Designing a small helical binder for a UPF0235 protein

A phenylalanine on a loop marks one edge of the site considered here, which continues across strands bearing both charged and greasy side chains. The target is UPF0235 protein DRG39_03275 from a Deltaproteobacteria bacterium, and the binder is a 92-residue miniprotein. Every structure and verdict below comes from computer modelling, with nothing measured at the bench.

Target sequence: MALLRVRVIPKASKQQIIREGDRVKIKLVSPPQDGRANKELKQLLSKRLKIPKSNIKIVSGEHFREKNISIHGLSLEEILERLG

Starting binder: SREVVRLVERYRREVRRRGERIFERAKREGLSLEAVYRLLSDVTFDAAKEIARILKRRGFSSEEAAEIAVEALPELEEVKREIVERVKRELR

Predicted starting complex, target first:
């Protein structure tokens, strides 16, 4: 299990992941309303990390751009390698 | 364990100390709610990382240390939430 800090930027023109040390900035296309950006966030991480969405939980910041994400099945080092 | 409980309590107090300074700064400088949330999130995230680092030095596996740090985060975040609510109530 690892804890990943994410800053989300919704309503972007395309998806983009920018690694900033042990944190990431993630641009998402979806608007923030009705949990759509959060749903897209989990889908993107699941695809890039090749892990089930059920292994990805937003543990804080559900309604804020700054989020803490718990990820089961990978170390933080593995996560950052796959995202970088 | 009692050692884990004491460590989490230590960092909960540290988060509160730093959080109160951030609140006073927000009052003085007129920081937005998002700016305050970002600063507090740095504090709680760094505290969780330090808890995991200390546990690893004390012989916990990387997996155990990470699990404990994640499980501790709600207690650290409780302090963050209290300060965020004060900002909403008093500084908006």
């Amino acid at each position: 299990m690892a804890l990943l800090r994410v800053r989300v930027i919704p309503k972007a023109s395309k998806q983009q992941i920018i690694r900033e040390g042990d944190r990431v900035k993630i641009k998402l296309v979806s608007p923030p309303q009705d949990g759509r950006a959060n749903k897209e966030l989990k889908q993107l991480l699941s695809k890039r990390l090749k892990i089930p969405k059920s292994n990805i939980k937003i543990v804080s910041g559900e309604h804020f751009r700054e989020k803490n994400i718990s990820i089961h099945g990978l170390s933080l080092e593995e996560i950052l390698e796959r995202l970088g | 364990s009692r050692e884990v409980v004491r460590l989490v309590e230590r960092y909960r107090r540290e988060v509160r100390r730093r959080g109160e300074r951030i609140f006073e700064r927000a009052k003085r400088e007129g920081l937005s709610l998002e700016a305050v949330y970002r600063l507090l999130s740095d504090v709680t995230f760094d505290a969780a990382k330090e808890i995991a680092r200390i546990l690893k030095r004390r012989g916990f596996s990387s997996e155990e240390a990470a699990e404990i740090a994640v499980e501790a985060l709600p207690e650290l975040e409780e302090v963050k939430r209290e300060i965020v609510e004060r900002v909403k109530r008093e500084l908006r």

The binder faces the target with helices 2 and 3. All substitutions are in the binder, and each variant is compared with the parent sequence, meaning the best design so far.

1. If Leu33Ala/Ala66Met/Glu77Asp/Lys88Arg were made, would you expect a stronger or weaker binder? Prediction: much stronger, and this becomes the parent sequence. On helix 3, Met66 rests against target Met1, which alanine only grazed. Asp77 hydrogen-bonds to target Ser60, where glutamate simply packed, and Arg88 brushes target Phe64. On helix 2, Ala33 gives up leucine's contact with that phenylalanine. The added packing and hydrogen bond may outweigh this loss, but no one substitution can take the credit.

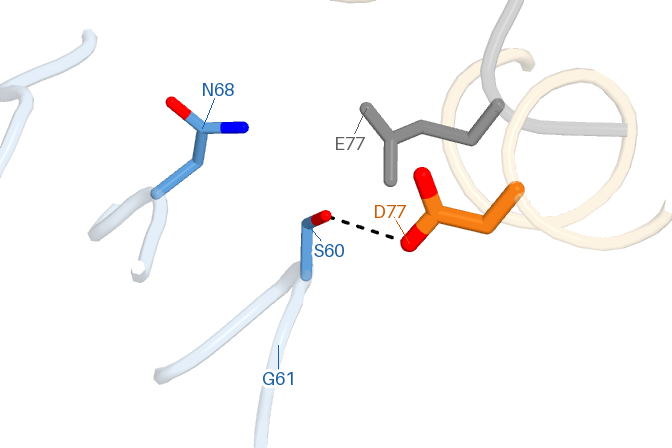
Glu77Asp beside target Ser60, Gly61 and Asn68, with the old side chain in gray, the new one in orange and target residues in blue. The close-ups each come from a single predicted structure, whose polar contacts are dashed; the discussion ignores those that don't recur across predictions.

2. Evaluate Glu34Asp/Tyr37Phe/Arg38Met/Glu67Tyr: better binder, worse binder, or equivalent? Prediction: worse, so the parent sequence stays. On helix 2, the shorter Asp34 loses glutamate's salt bridge to target Arg65. Met38 removes a positive charge near target Arg7, but also loses arginine's packing against target Arg7 and Glu66. Phe37 still lies against target Phe64 and Glu66, and Tyr67 against target Met1. The lost contacts are plausible causes.

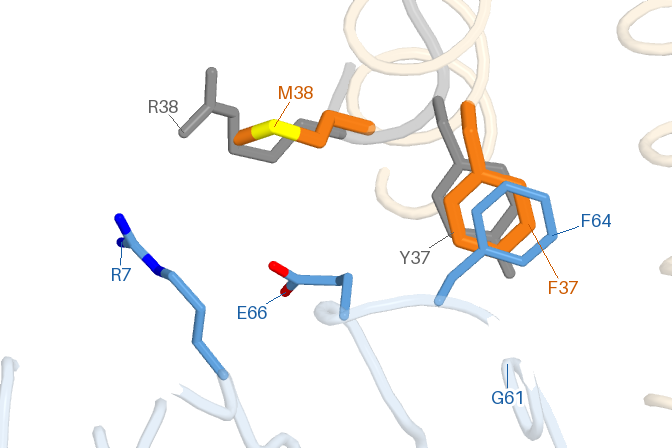
Tyr37Phe and Arg38Met with target Arg7, Gly61, Phe64 and Glu66.

3. What does Asp42Arg do to the modelled interaction? Prediction: it loosens it greatly, and the variant is dropped. Asp42, on helix 2, forms salt bridges with target Arg5 and Arg23. Arginine loses both and presses its own positive charge against target Arg5, probably turning attraction into repulsion.

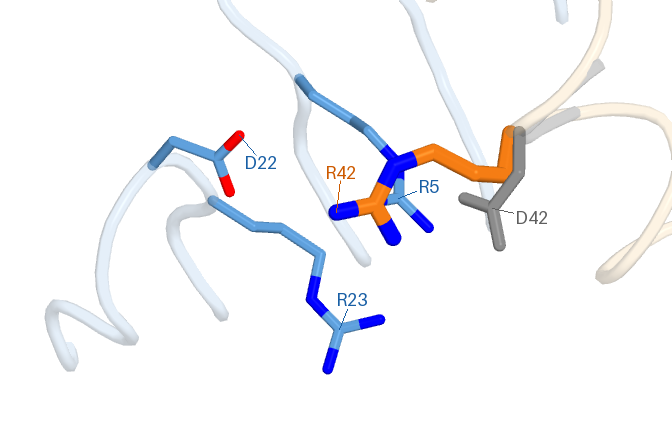
Asp42Arg with target Arg5, Asp22 and Arg23.

4. Is Asp42Arg/Lys49Leu/Val84Ile likely to make the binder stickier? Prediction: no, less sticky, and the parent sequence remains. Arg42 again forfeits both salt bridges and crowds target Arg5, though here it pairs with target Asp22. Leu49 grazes target Leu3, where lysine had no lasting contact, and position 84 stays clear of the target. The charge reversal is the likely problem, given variant 3.

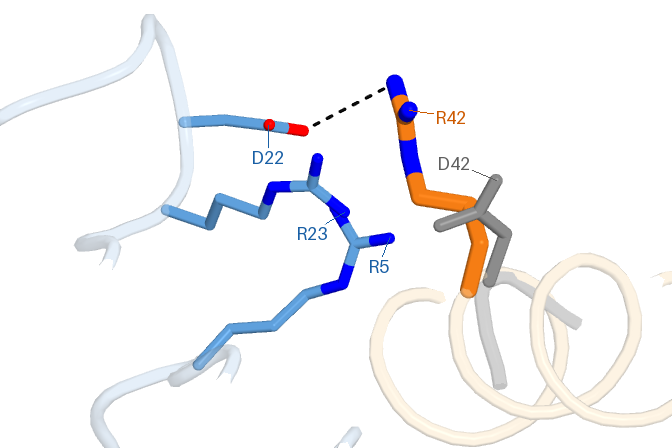
Asp42Arg in this variant, with target Arg5, Asp22 and Arg23.

5. Tighter or looser predicted binding after Tyr37Val/Asp42Leu/Val70Phe/Pro74Ile? Prediction: far looser, and nothing is kept. The model cannot place this variant reliably, so its contacts are unknown. In the parent sequence, Tyr37 lies against target Phe64 and Glu66, Asp42 pairs with two target arginines, Val70 meets target Met1 and Val59, and Pro74 skims target Val59. Losing a ring and a charge while adding bulk on helix 3 may disturb too much at once.

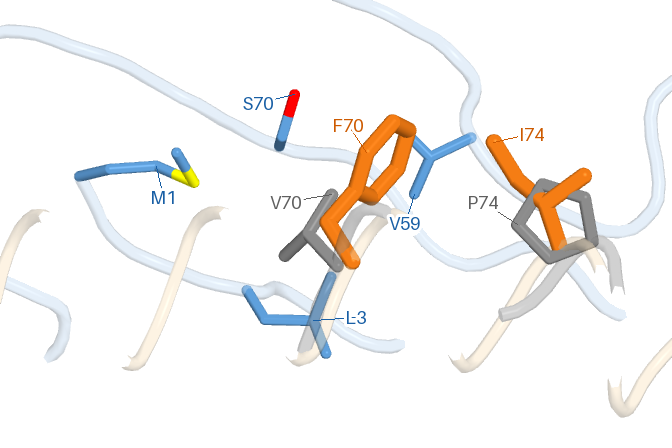
Val70Phe and Pro74Ile, laid onto the parent sequence's pose, with target Met1, Leu3, Val59 and Ser70.

6. Sort Arg38Ala/Pro74Lys/Val84Ile into one of three bins: stronger binder, weaker binder, or no change. Prediction: stronger, and all three carry forward. Ala38 keeps contact with target Glu66 without putting a like charge beside target Arg7. On helix 3, Lys74 packs against target Val59, which proline only skimmed, and Ile84 reaches target Phe64, which valine did not. Less repulsion and more packing could both contribute, although removing Arg38 did not rescue variant 2.

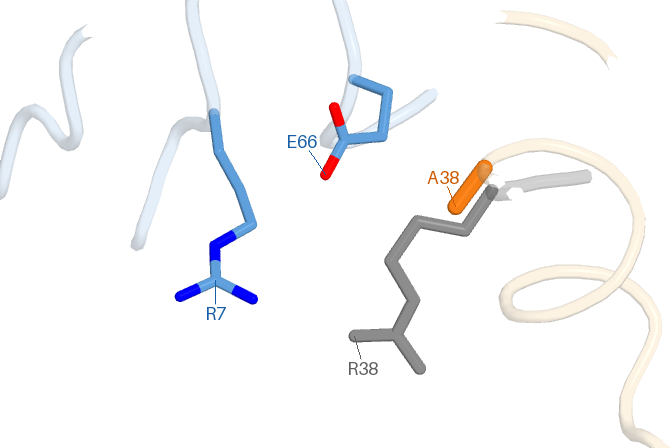
Arg38Ala with target Arg7 and Glu66.

7. With Lys49Leu, would you expect a stronger or weaker binder? Prediction: stronger, giving a new parent sequence. Neither side chain at this helix 2 position holds a lasting contact with the target, and binder Met66 slips off target Met1. The contacts do not explain the gain.

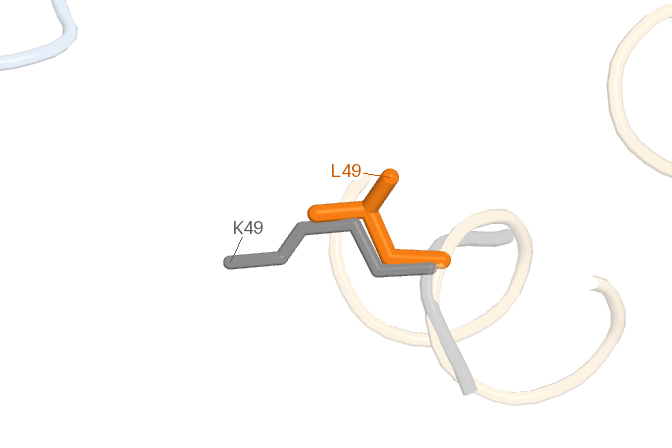
Lys49Leu, with no target residue close enough to draw.

8. Evaluate Asp42Arg in this parent sequence: better, worse, or equivalent? Prediction: a far worse binder, so Asp42 stays. Once more, a like charge near target Arg5 replaces the bridges to target Arg5 and Arg23. Binder Met66 regains target Met1, but Lys74 and Asp77 lose their packing on target Val59 and Ser60. The charge mismatch appears to unsettle helix 3 as well.

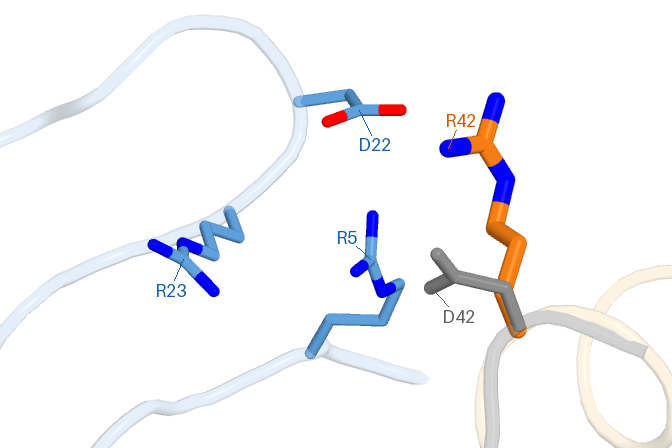
Asp42Arg in this background, with target Arg5, Asp22 and Arg23.

9. What does Phe45His do to the modelled interaction? Prediction: it loosens it, and phenylalanine is retained. Phe45, on helix 2, covers target Leu3, Arg5 and Asn68. Histidine still touches the first two and hydrogen-bonds to the third. That bond apparently cannot make up for a smaller, more polar ring against leucine and the hydrocarbon stem of arginine.

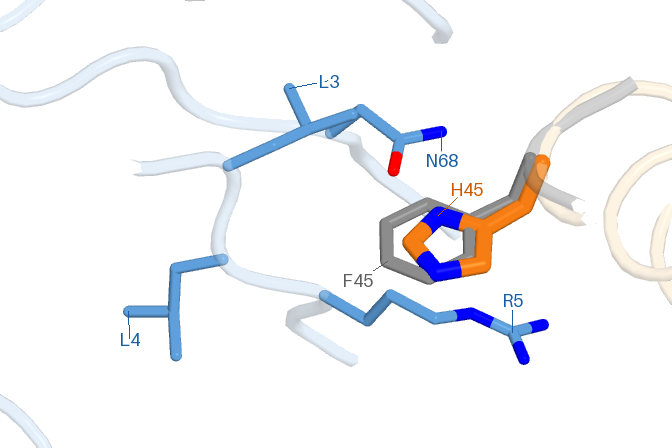
Phe45His with target Leu3, Leu4, Arg5 and Asn68.

10. Is Tyr37Phe/Asp42Asn/Phe45Trp likely to make the binder stickier? Prediction: no, about unchanged, and the parent sequence stands. Phe37 keeps tyrosine's packing but loses its hydrogen bond to the backbone of target Gly61. Asn42 trades two salt bridges for a hydrogen bond to target Arg5, while Trp45 extends the ring's reach to target Leu4. Elsewhere, binder Glu34 gains a hydrogen bond to target Arg65's backbone, and Leu73 leaves target Ser60. Gains may offset losses, and in this company a neutral residue at 42 is tolerated.

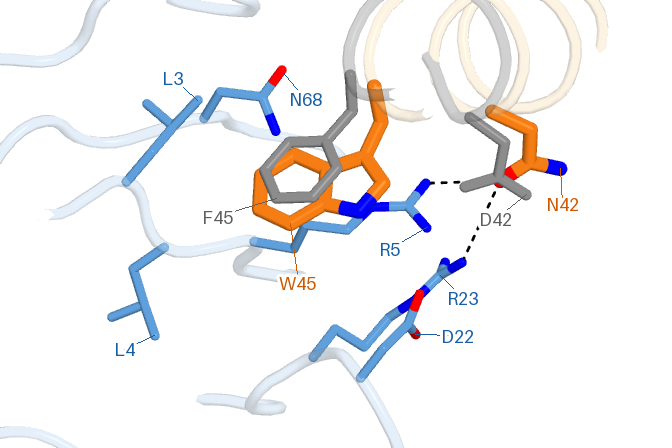
Phe45Trp and Asp42Asn with target Leu3, Leu4, Arg5, Asp22, Arg23 and Asn68.

11. Tighter or looser predicted binding after Val36Ala? Prediction: neither, really, so valine stays. This helix 2 position has no steady contact with the target in either form. Binder Met66 picks up target Met1 while Lys74 lets go of target Val59, perhaps an even trade.

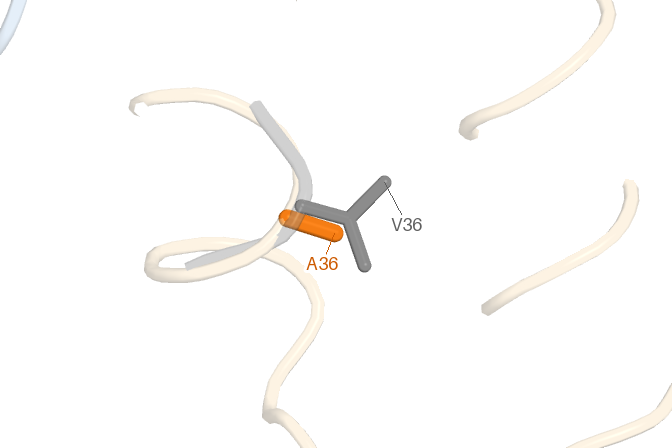
Val36Ala, with no target residue near enough to show.

12. Where does Lys80Ser belong: stronger binder, weaker binder, or no change? Prediction: stronger, and it joins the parent sequence. Lys80, on helix 3, hydrogen-bonds to target Ser60, whereas serine makes no lasting contact. Binder Glu34 gains packing on target Phe64 and a hydrogen bond to target Arg65's backbone, and Met66 returns to target Met1. Meanwhile, binder Tyr37 leaves target Glu66, and target Ser60 loses Leu73's packing and Asp77's hydrogen bond. The shorter side chain may let the binder settle differently, but these mixed changes give no clear cause.

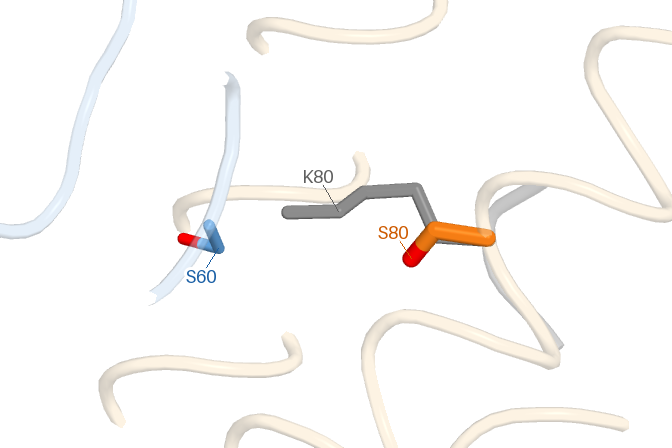
Lys80Ser with target Ser60.

13. If Asp77Lys were made, would you expect a stronger or weaker binder? Prediction: much weaker, so aspartate is kept. Both side chains touch target Ser60, and lysine adds a hydrogen bond to the backbone of target Val59. Binder Tyr37 and Phe45 also gain packing, on target Glu66 and Asn68 respectively. These contacts do not account for the drop, though a positive charge may be unwelcome here.

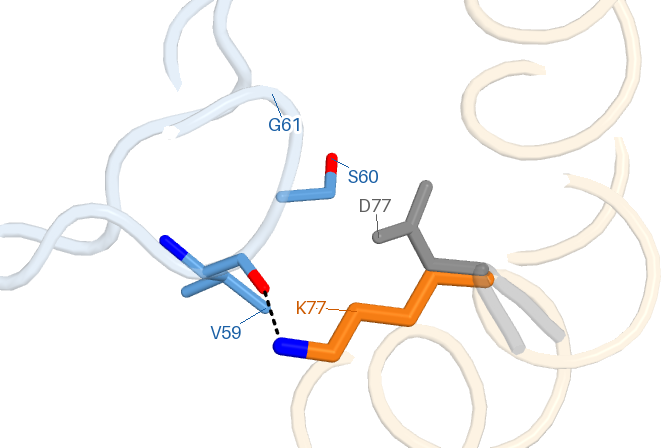
Asp77Lys with target Val59, Ser60 and Gly61.

14. Evaluate Glu34Asp/Tyr37Phe/Phe45Leu/Glu63Tyr: better binder, worse binder, or equivalent? Prediction: far worse, and none is adopted. Asp34 only brushes target Phe64 and Arg65, losing glutamate's packing and backbone hydrogen bond. Phe37 gains target Glu66 but cannot hydrogen-bond to target Gly61. Leu45 keeps target Leu3 and Arg5 and adds Asn68, though without an aromatic ring. Tyr63 settles against target His72, which glutamate merely grazed. A weakened hold on the Phe64 loop is a plausible cause, but the substitutions cannot be separated.

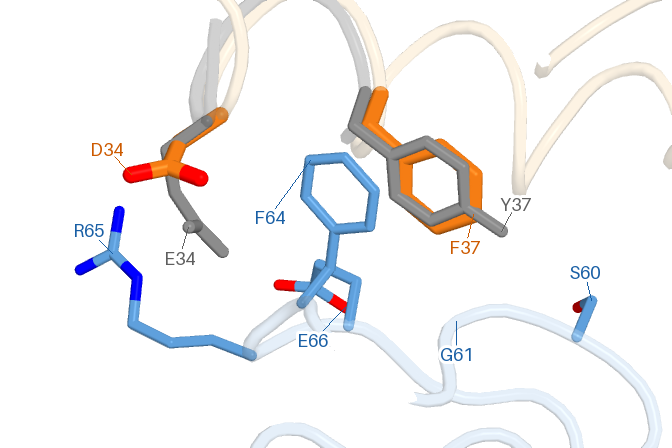
Tyr37Phe and Glu34Asp with target Ser60, Gly61, Phe64, Arg65 and Glu66.

15. What does Glu63Gly do to the modelled interaction? Prediction: nothing notable, and the parent sequence is unchanged. Glu63, on helix 3, makes only glancing contact with target Met1 and His72. Glycine makes none, so that contact seems to matter little.

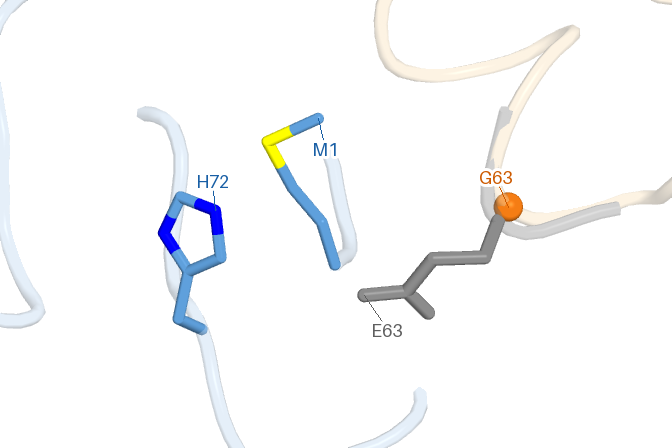
Glu63Gly with target Met1 and His72.

16. Is Asp46Asn likely to make the binder stickier? Prediction: no, about the same, and aspartate stays. Although Asp46, on helix 2, pairs with target Arg23 in the starting design, it has no steady target contact in the parent sequence. Neither does asparagine, which suggests the charge is dispensable here.

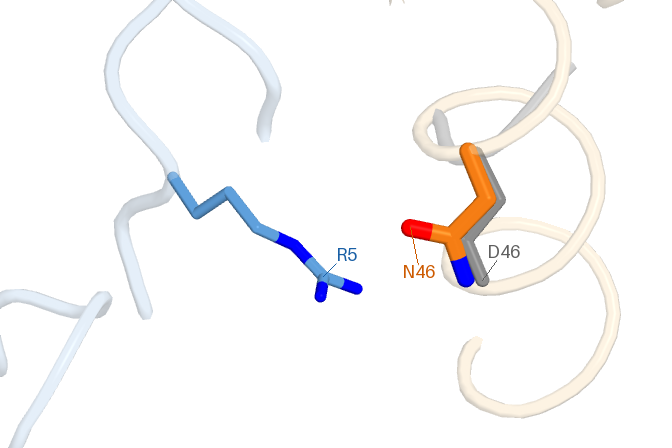
Asp46Asn with target Arg5.

The best design is variant 12, which carries Leu33Ala/Arg38Ala/Lys49Leu/Ala66Met/Pro74Lys/Glu77Asp/Lys80Ser/Val84Ile/Lys88Arg. It is predicted to bind far better than the starting design, with a confidently modelled interface.

Final binder: SREVVRLVERYRREVRRRGERIFERAKREGLSAEAVYALLSDVTFDAALEIARILKRRGFSSEEAMEIAVEALKELDEVSREIIERVRRELR

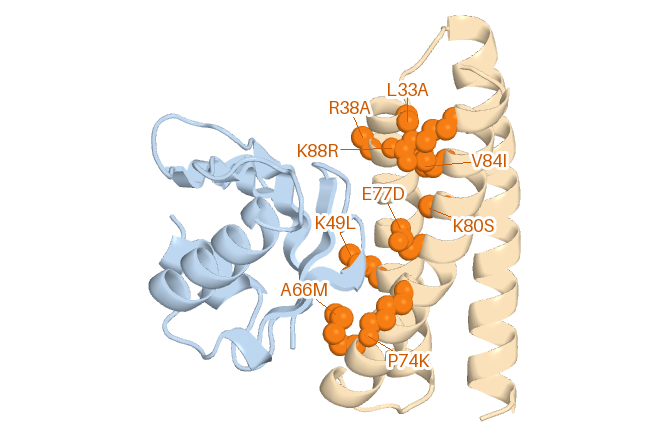
The final complex, with the target in pale blue, the binder in pale orange and side chains that differ from the start as orange spheres.

What does this target want? On binder helix 2, the predictions favor aspartate at 42, facing target Arg5 and Arg23, and a large hydrophobic ring at 45, over target Leu3 and Arg5. Asparagine and tryptophan are tolerated at these positions in one combined variant. Glu34 and Tyr37 hold the target's Phe64 loop through packing and backbone hydrogen bonds, with a small Ala38 alongside, though none of the three is tested alone.

On binder helix 3, the favored design lays the hydrocarbon parts of Met66, Glu67, Val70, Leu73 and Lys74 across target Met1, Leu3 and Val59. It places Asp77 against target Ser60 and Ile84 against target Phe64. Leu49 and Ser80 each improve predicted binding without steady target contact, while the substitutions tried singly at 36, 46 and 63 make little difference.

Above all, the predictions argue against arginine at 42 and lysine at 77. They also disfavor histidine at 45 and, less certainly, shortening Glu34.